The target is a secretion system C-terminal sorting domain-containing protein from Cytophaga.

Target sequence, possibly a single domain: MSISTSLGHFIDLQLFANSYQLVNIKVYNLIGEKKLSLWEELNKGENKISIDVSGLSKGTYRITISYLNEKLKEERFTLY

Starting antibody Fv, numbered sequentially along each chain (H: marks heavy-chain residues, L: light-chain residues, and no prefix the target's): VH: QVQLQQSGPELVKPGASVKISCKASGYTFTSHFMSWVKQRPGEGPEWIGRINIDSGGTSSTGKFKDKATLTADKSSNTAYIHLSSLTSEDSAVYFCARIKFSESKDYWGQGTTLTVSS VL: DIQMTQSPASLSASVGEAVTITCRLSENAFNNLAWYQQKQGKSPQLLVYRATKLGEGVPSRFSGSGSGTQFSLKINSLQPEDFGTYYCQHADGFLDTFGGGTKLEIK

Folding the sequences together gives this model.
Amino acid sequence: MSISTSLGHFIDLQLFANSYQLVNIKVYNLIGEKKLSLWEELNKGENKISIDVSGLSKGTYRITISYLNEKLKEERFTLY
Amino acid sequence: QVQLQQSGPELVKPGASVKISCKASGYTFTSHFMSWVKQRPGEGPEWIGRINIDSGGTSSTGKFKDKATLTADKSSNTAYIHLSSLTSEDSAVYFCARIKFSESKDYWGQGTTLTVSS
Amino acid sequence: DIQMTQSPASLSASVGEAVTITCRLSENAFNNLAWYQQKQGKSPQLLVYRATKLGEGVPSRFSGSGSGTQFSLKINSLQPEDFGTYYCQHADGFLDTFGGGTKLEIK
């Protein structure tokens, strides 16, 4: 998984999936408060997901990707 | 262009079973869920469940767990809902729908009217 | 199960007016809410997804707002073709729930 930030409003995730699947994407602030939760369908292979973060203040966040409550990936990103 | 074509109206007796089909075209059938929705006359839509066409995995509400079975035939691009032990409460229009959480458009079949009469 | 309360249950308005329909949920849905329009005898049609994003081909007079437990659909400058029933829908990955509906009549 890799993360890049677009100016002001979006983060872009690049995800590889071995099969068609449904995942839950959550974003937490550093004190563990959940700020976003959304569901995405991943195709087999490379996926690019844009997440609207316009409602989040500047700072560092944790992002998790999970399937059926099993955490698959975790990364950090910073909004400047 | 995406199309979902459902089988025709059904008139069945209480206690019987019925299988409604939804034939998909214009997209890669295995790359999407297929959802099923029930709507009785004068009522709002009621979600039944969905099937992951690729894996065959299903999810549904507890209300429909013992009433509806969702299946698909990948070779014919057709999804099915099997309704069992029919009562008058099962009389409704049933829709298949391709709904995707990240997309700006979904697609609905035309609906299949099921009438359960004694 | 998540409880969804849609209001008003029905409403009448004139062409050119603006109306707002609300949907309140018992649990935090973040932005996982959609709005649908249904005309009699037809399947539902997507208007708004992810609380605020317009569906493909939906006129700009429609807008969605809100997050969390309270959401609104606004229709600016009502047109005769806007009559019908409006539903909010919460999607939770493996479970979808529709609101009770708002019947909109145009005078």
């Amino acid at each position: 998984m890799s993360i890049s930030t677009s100016l002001g409003h979006f983060i872009d995730l690049q995800l590889f999936a071995n099969s068609y699947q449904l995942v839950n994407i959550k974003v937490y602030n550093l004190i563990g408060e959940k700020k976003l939760s959304l569901w995405e369908e991943l195709n087999k292979g490379e996926n690019k997901i844009s997440i609207d973060v316009s409602g989040l203040s500047k700072g560092t966040y944790r992002i998790t990707i999970s399937y059926l409550n099993e955490k698959l990936k975790e990364e950090r990103f910073t909004l400047y | 262009q995406v199309q979902l074509q459902q089988s025709g109206p059904e008139l069945v007796k209480p206690g019987a079973s019925v299988k409604i089909s939804c034939k998909a075209s214009g997209y890669t059938f295995t790359s999407h869920f297929m959802s099923w929705v029930k709507q009785r006359p004068g009522e709002g839509p009621e979600w039944i469940g969905r099937i992951n066409i690729d894996s065959g995995g299903t999810s549904s509400t507890g209300k429909f767990k013992d009433k509806a079975t969702l299946t698909a035939d990948k070779s014919s691009n057709t999804a099915y809902i099997h309704l069992s032990s029919l009562t008058s409460e099962d009389s409704a229009v049933y829709f298949c729908a391709r709904i995707k959480f990240s997309e700006s458009k979904d697609y609905w079949g035309q609906g299949t009217t099921l009438t359960v009469s004694s | 199960d998540i409880q969804m309360t849609q209001s008003p249950a029905s409403l009448s308005a004139s062409v050119g007016e603006a109306v707002t329909i609300t949907c309140r949920l018992s649990e935090n849905a973040f932005n996982n809410l959609a709005w649908y329009q249904q005309k009699q005898g037809k399947s539902p049609q997507l208007l708004v997804y992810r609380a605020t994003k317009l569906g493909e081909g939906v006129p700009s007079r429609f807008s969605g707002s809100g997050s969390g437990t309270q959401f609104s659909l606004k229709i600016n400058s009502l047109q005769p073709e806007d009559f019908g029933t409006y539903y909010c829908q919460h999607a939770d990955g493996f479970l979808d729930t529709f609101g009770g509906g708002t019947k909109l009549e145009i005078k």

All structures and effects on binding described here are computational predictions, and none has been measured.

Trial 1 makes H:F101M + H:S102Y in CDR-H3. H:Phe101 rests against Leu22, Trp39 and Glu41, while H:Ser102 hydrogen-bonds to Glu40. The pair is computed to be unfavorable, and the starting design remains the incumbent. The variant cannot be placed reliably on the target. Flexible methionine may fit the hydrophobic patch less well than a flat ring, or tyrosine may be too long for serine's hydrogen bond.

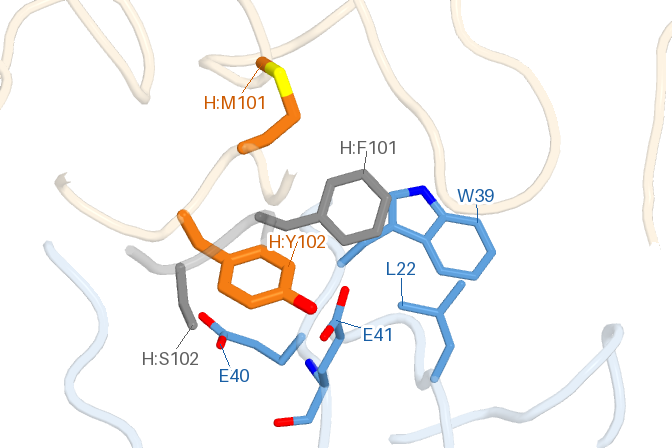
H:F101M + H:S102Y overlaid on the earlier pose near Leu22, Trp39, Glu40 and Glu41, with old side chains gray, new ones orange and target residues blue. These views use one predicted model apiece and draw its polar contacts as dashes; the discussion ignores those that don't recur across predictions.

Trial 2 tests H:S31F in CDR-H1, where the serine's backbone hydrogen-bonds to Tyr20. Predicted affinity falls, and no clear binding mode emerges. Phenylalanine has the same backbone groups to offer, so the likelier problem is its bulk displacing the loop.

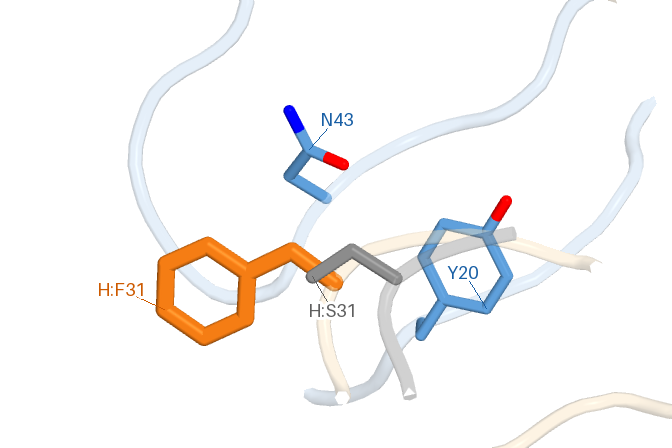
H:S31F beside Tyr20 and Asn43.

Trial 3 combines H:F101T + L:N32R + L:R50K + L:G93Y. Besides H:Phe101 on its hydrophobic patch, this alters L:Asn32, which hydrogen-bonds to the Ser37 backbone, and L:Gly93, which grazes Leu22 and Trp39. L:Arg50, in CDR-L2, lies against Leu38, hydrogen-bonds to the Trp39 backbone and forms a salt bridge with Glu40. Predicted affinity falls sharply, leaving the pose uncertain. Lysine keeps the charge but lacks arginine's broad hydrogen-bonding head, though any of the mutations could be responsible.

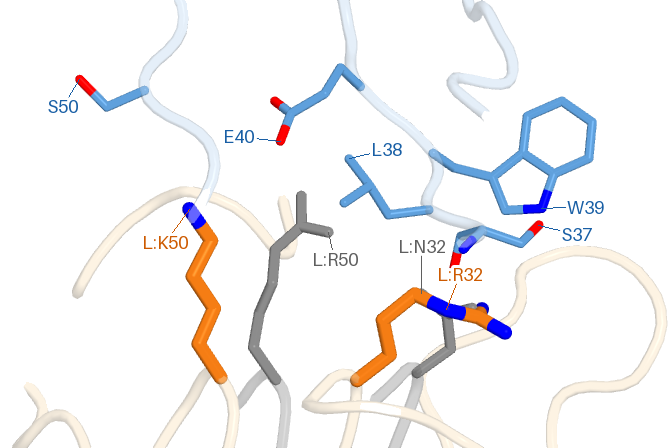
L:N32R and L:R50K near Ser37, Leu38, Trp39 and Glu40.

In trial 4, H:S31Q + L:R50L replaces the serine next to Tyr20 and the arginine spanning Leu38 to Glu40. The result is computed to be strongly unfavorable, with no dependable model of the complex. Leucine might still touch Leu38, but its side chain can make neither a hydrogen bond nor a salt bridge. The longer glutamine may add to the cost.

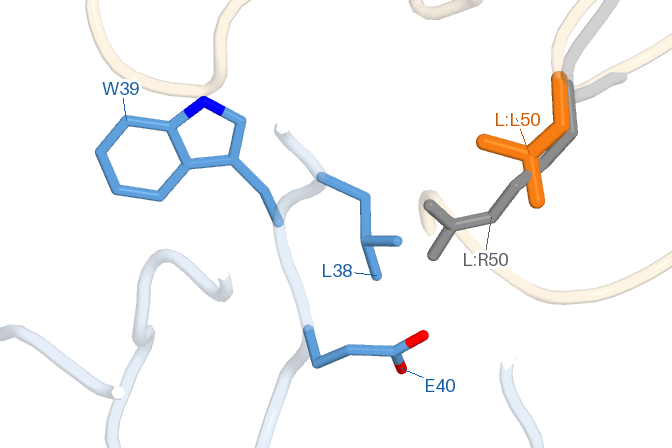
L:R50L overlaid on the earlier pose beside Leu38, Trp39 and Glu40.

Trial 5 brings H:D54F + L:F94L. H:Asp54, in CDR-H2, hydrogen-bonds to the Tyr20 backbone, and L:Phe94, in CDR-L3, sits against Trp39 and Leu68. Predicted affinity falls and the placement becomes doubtful. Losing a polar anchor and shrinking a hydrophobic contact are both plausible causes.

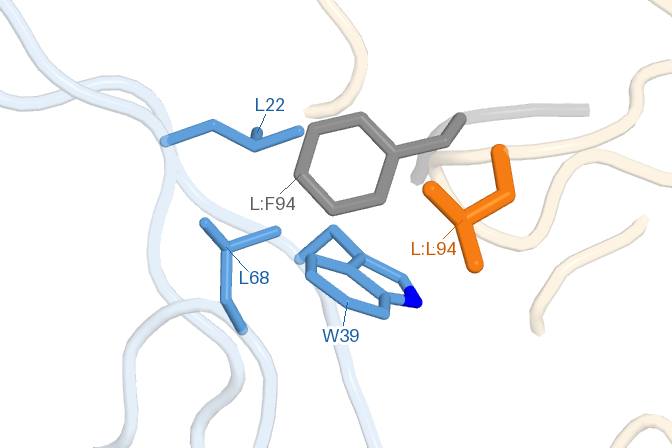
L:F94L overlaid on the earlier pose near Leu22, Trp39 and Leu68.

Trial 6 changes that aspartate beside Tyr20 by itself, with H:D54Y. The mutation is computed to be unfavorable and yields no trustworthy pose. Together with trial 5, this suggests that a short polar side chain suits the site better than an aromatic ring.

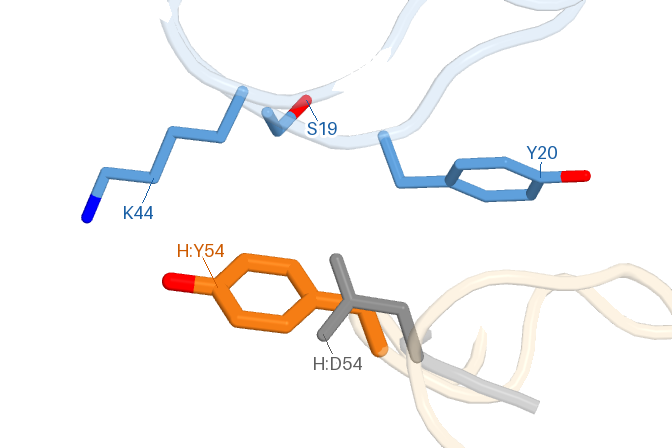
H:D54Y near Ser19, Tyr20 and Lys44.

Trial 7 tries H:D54Y + L:F30Y, changing both the aspartate at Tyr20 and a CDR-L1 ring that lies along Lys34, Lys35, Leu36 and Ser37. Predicted affinity falls relative to the incumbent, again without a settled pose. H:D54Y alone does the same, so little is learned about the added hydroxyl at L:30 except that it brings no rescue.

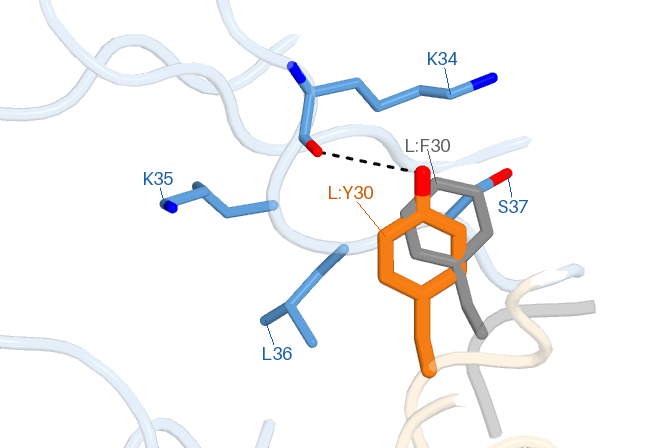
L:F30Y alongside Lys34, Lys35, Leu36 and Ser37.

Trial 8 pairs H:S31T + H:K100R. The serine's backbone bonds to Tyr20, and H:Lys100 leans on Glu41. Predicted affinity is essentially unchanged, so the incumbent stays. H:Arg100 keeps that contact and adds a salt bridge with Glu41 and hydrogen bonds to the Glu41 backbone and to Asn43. H:Thr31, however, only brushes Tyr20 and Asn43. A gain at one site may offset a loss at the other.

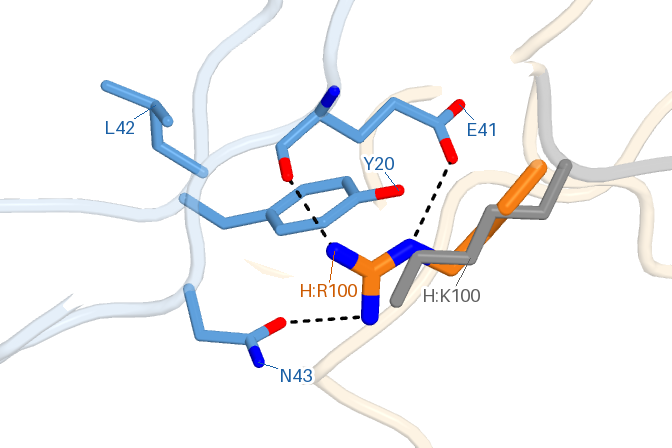
H:K100R near Tyr20, Glu41, Leu42 and Asn43.

Trial 9 introduces H:F33Y + L:D92V. H:Phe33 nestles among Tyr20, Leu22 and Glu41 and bonds to Tyr20 through its backbone, whereas L:Asp92 only skims Trp39. Predicted affinity falls steeply, and the antibody finds no convincing position. There may be no room for a hydroxyl on the ring, or valine may disturb CDR-L3.

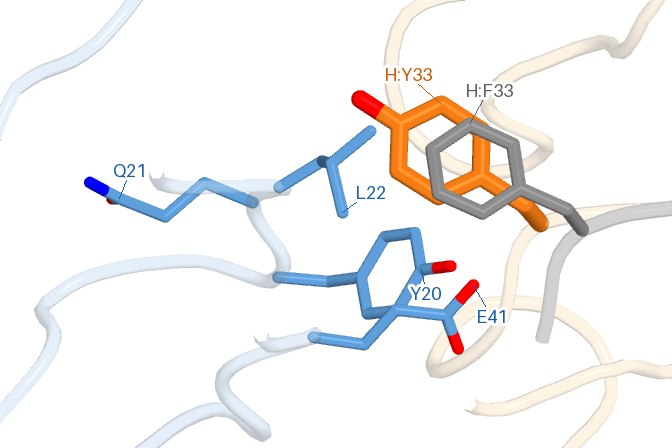
H:F33Y among Tyr20, Gln21, Leu22 and Glu41.

Trial 10 makes H:S31L + H:F33L + H:I99F + L:R50G. It replaces the CDR-H1 residues that hold Tyr20, an isoleucine lightly touching Glu41, and the arginine paired with Glu40. The set is computed to be unfavorable, and the binding mode is unresolved. Removing both the H:33 ring and the L:50 side chain probably weakens separate parts of the interface.

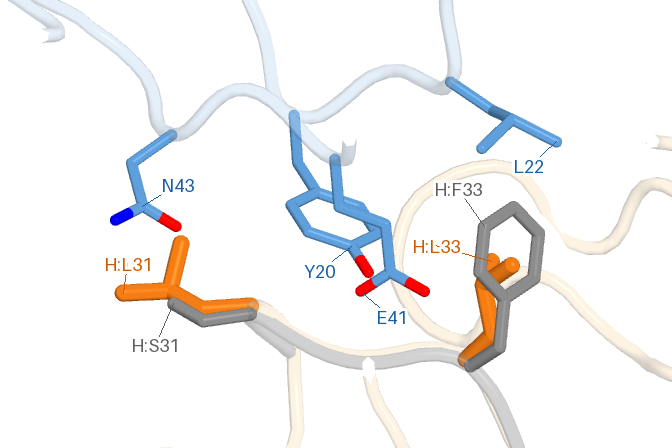
H:S31L and H:F33L overlaid on the earlier pose near Tyr20, Leu22, Glu41 and Asn43.

Trial 11 tests L:D96S, at a CDR-L3 position with no persistent target contact. Predicted affinity rises, and the variant becomes the incumbent. The serine also stays clear of the target, but H:Arg50 now forms a salt bridge with Glu41. Meanwhile H:Phe101 loses its packing with Leu22 and Trp39, and L:Phe94 with Trp39. The effect appears indirect: removing a negative charge may free H:Arg50 or reduce repulsion from the target's glutamates.

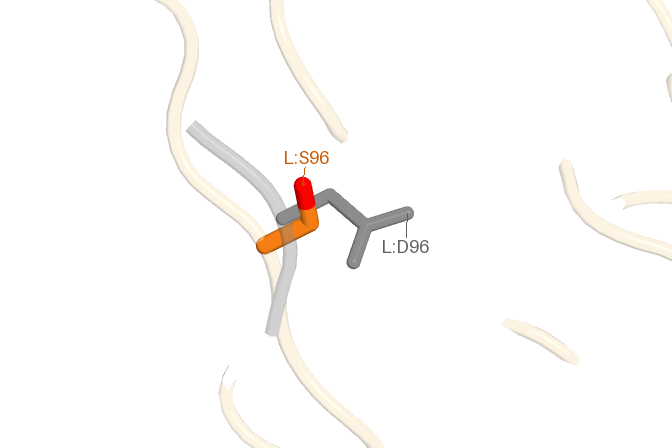
L:D96S, with no target residue close enough to be drawn.

Trial 12 adds L:N31Q + L:R50N + L:D92T + L:G93S to the new incumbent. L:Asn31 grazes Ser37, L:Asp92 and L:Gly93 sit loosely by Trp39, and L:Arg50 bonds to the Trp39 backbone and Glu40. The combination is computed to be highly unfavorable and cannot be positioned with confidence. The arginine had the most substantial contacts, so its exchange for short, neutral asparagine is the leading suspect.

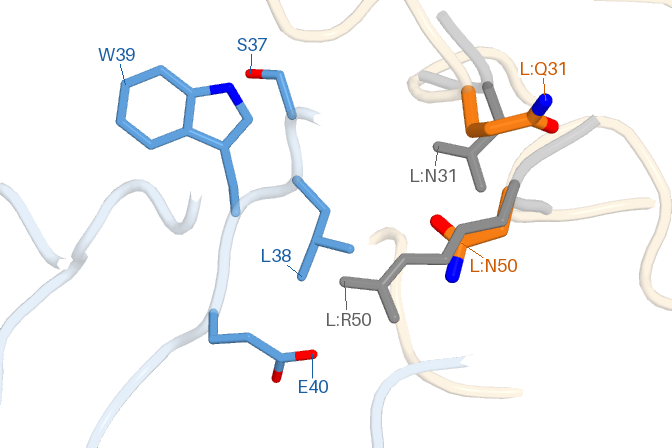
L:N31Q and L:R50N overlaid on the earlier pose along Ser37 to Glu40.

Trial 13 applies H:S31W + H:K100Y + L:F30Y + L:R50F. In the incumbent, H:Ser31 brushes Tyr20 and Asn43, H:Lys100 meets Glu41, L:Phe30 covers Lys34 to Ser37, and L:Arg50 binds Trp39 and Glu40. Predicted affinity falls a long way, with no credible pose. The rings may crowd the interface, and they remove positive charge next to both glutamates.

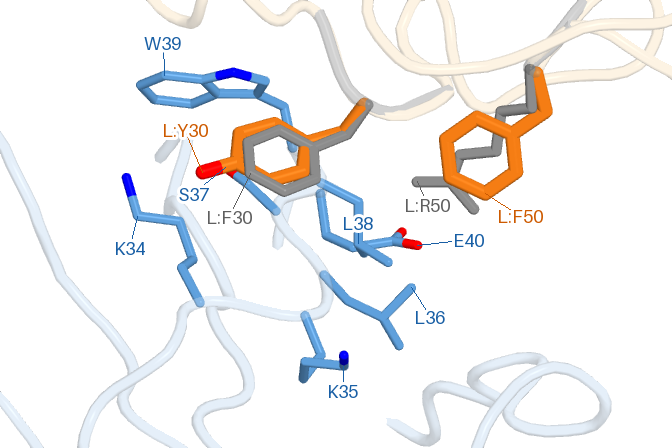
L:F30Y and L:R50F overlaid on the earlier pose along Lys34 to Glu40.

Trial 14 combines H:K100R + L:N32E + L:A91M + L:L95T. H:Lys100 rests on Glu41, L:Asn32 bonds to the Ser37 backbone, L:Ala91 just reaches Trp39, and L:Leu95 has no lasting target contact. The set is computed to be favorable and takes over as the incumbent, retaining L:D96S.

H:Arg100 adds a salt bridge with Glu41, while L:Glu32 lies against Leu38 and hydrogen-bonds to the Trp39 backbone. Neither L:Met91 nor L:Thr95 holds a contact with the target. H:Phe101 regains Leu22 and Trp39, and L:Asp92 settles against Trp39, but H:Arg50 loses its salt bridge and L:Phe94 its contact with Leu22. The longer glutamate may engage the target's strand better, although no single mutation can be credited.

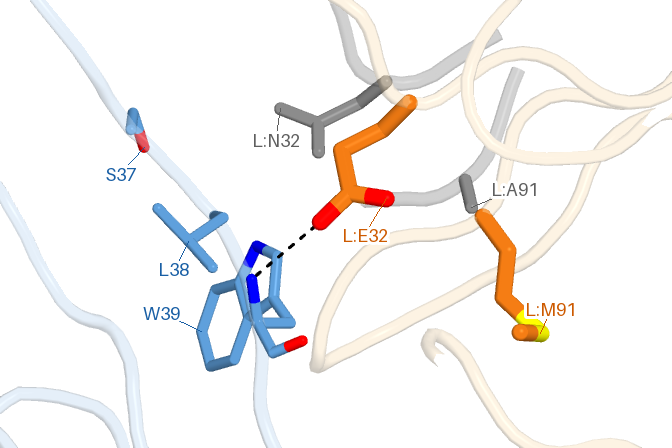
L:N32E and L:A91M near Ser37, Leu38 and Trp39.

Trial 15 makes H:I99R + H:D106G in CDR-H3. The isoleucine skims Glu41, and the aspartate has no regular contact with the target. Predicted affinity rises, and both mutations join the incumbent. H:Arg99 still only skims Glu41 and H:Gly106 stays out of contact, while H:Arg100 trades its Glu41 salt bridge for a hydrogen bond to Asn43. These contacts do not explain the gain. A more positive loop may suit the nearby glutamates, or the loop's shape may change.

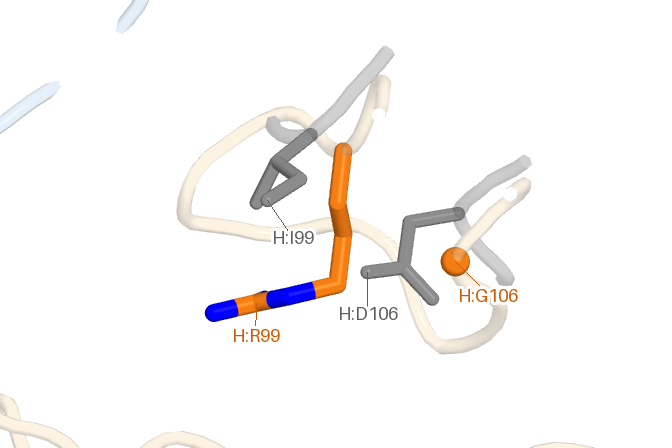
H:I99R + H:D106G, with no target residue close enough to be drawn.

Trial 16 tests H:R99T alone, replacing the arginine at the fringe of Glu41. The mutation is computed to be unfavorable, so the arginine stays. Threonine touches Glu41 just as lightly, which points to longer-range charge attraction or loop support as the difference. This ranks arginine above threonine here, but does not divide the credit for trial 15.

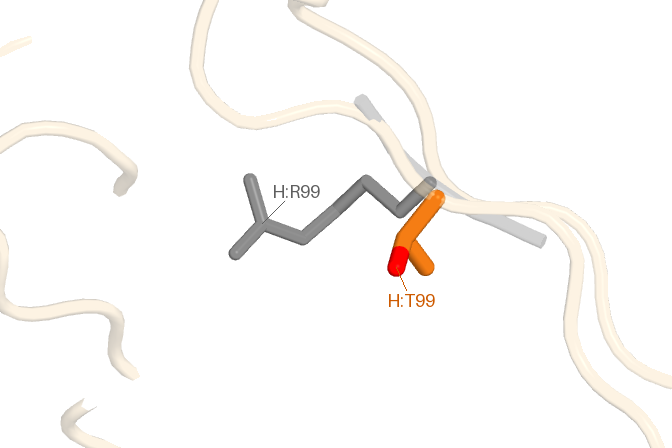
H:R99T, with no target residue close enough to be drawn.

Trial 17 introduces H:F101S + L:R50E. H:Phe101 covers Leu22 and Trp39 and bonds to Glu41 through its backbone, while L:Arg50 engages Leu38, Trp39 and Glu40. Predicted affinity falls heavily, and no reliable pose remains. Serine probably leaves the hydrophobic patch uncovered, and glutamate would face Glu40 with a like charge.

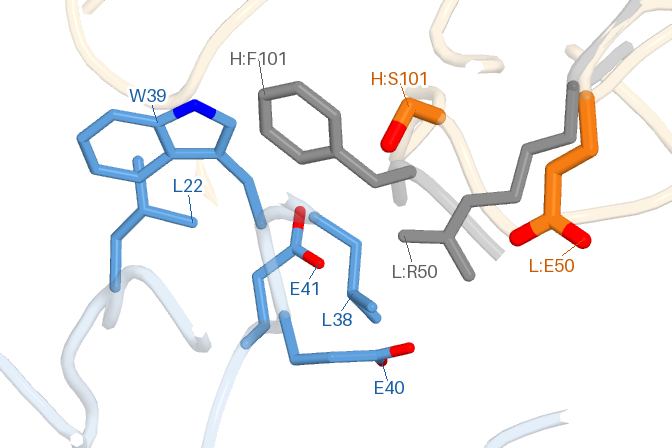
H:F101S + L:R50E overlaid on the earlier pose near Leu22 and Leu38 to Glu41.

The best design is the incumbent from trial 15, carrying H:I99R + H:K100R + H:D106G + L:N32E + L:A91M + L:L95T + L:D96S. Its predicted binding is far better than the starting design's, although its modelled interface is only moderately certain.

Final sequences: VH: QVQLQQSGPELVKPGASVKISCKASGYTFTSHFMSWVKQRPGEGPEWIGRINIDSGGTSSTGKFKDKATLTADKSSNTAYIHLSSLTSEDSAVYFCARRRFSESKGYWGQGTTLTVSS VL: DIQMTQSPASLSASVGEAVTITCRLSENAFNELAWYQQKQGKSPQLLVYRATKLGEGVPSRFSGSGSGTQFSLKINSLQPEDFGTYYCQHMDGFTSTFGGGTKLEIK

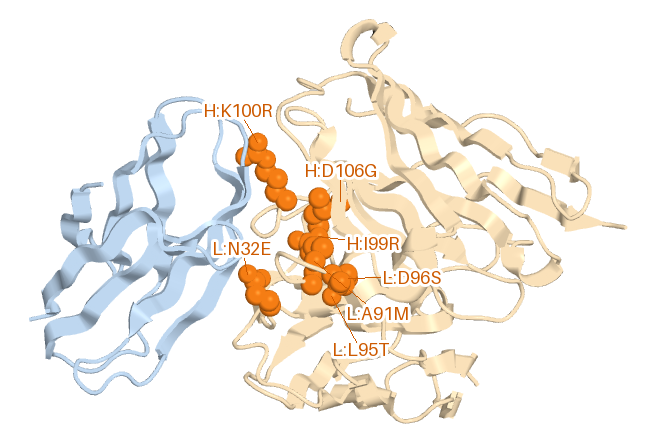
The final complex, with the target pale blue, the binder pale orange and side chains that differ from the start as orange spheres.

Against this target, the predictions favor aromatic rings over the hydrophobic surface: H:Phe33 on Tyr20 and Leu22, H:Phe101 on Leu22 and Trp39, L:Phe94 on Trp39, Leu68 and Asn69, and L:Phe30 along Lys34 to Ser37. They favor polar partners for the exposed backbone, with L:Glu32 and L:Arg50 at Trp39, and H:Asn52 at Tyr20 alongside H:Asp54. Around the glutamates they favor positive charge: L:Arg50 pairs with Glu40, H:Arg100 lies on Glu41 and reaches Asn43, and H:Arg99 sits close by. Positions outside direct contact also matter, as serine in place of aspartate at L:96 shows.

The predictions disfavor aromatic bulk at H:31 and H:54, each tested alone. Every variant that replaces L:Arg50 or one of the contacting phenylalanines also loses predicted affinity. Those residues are best kept, with the caveat that each was changed only alongside other mutations.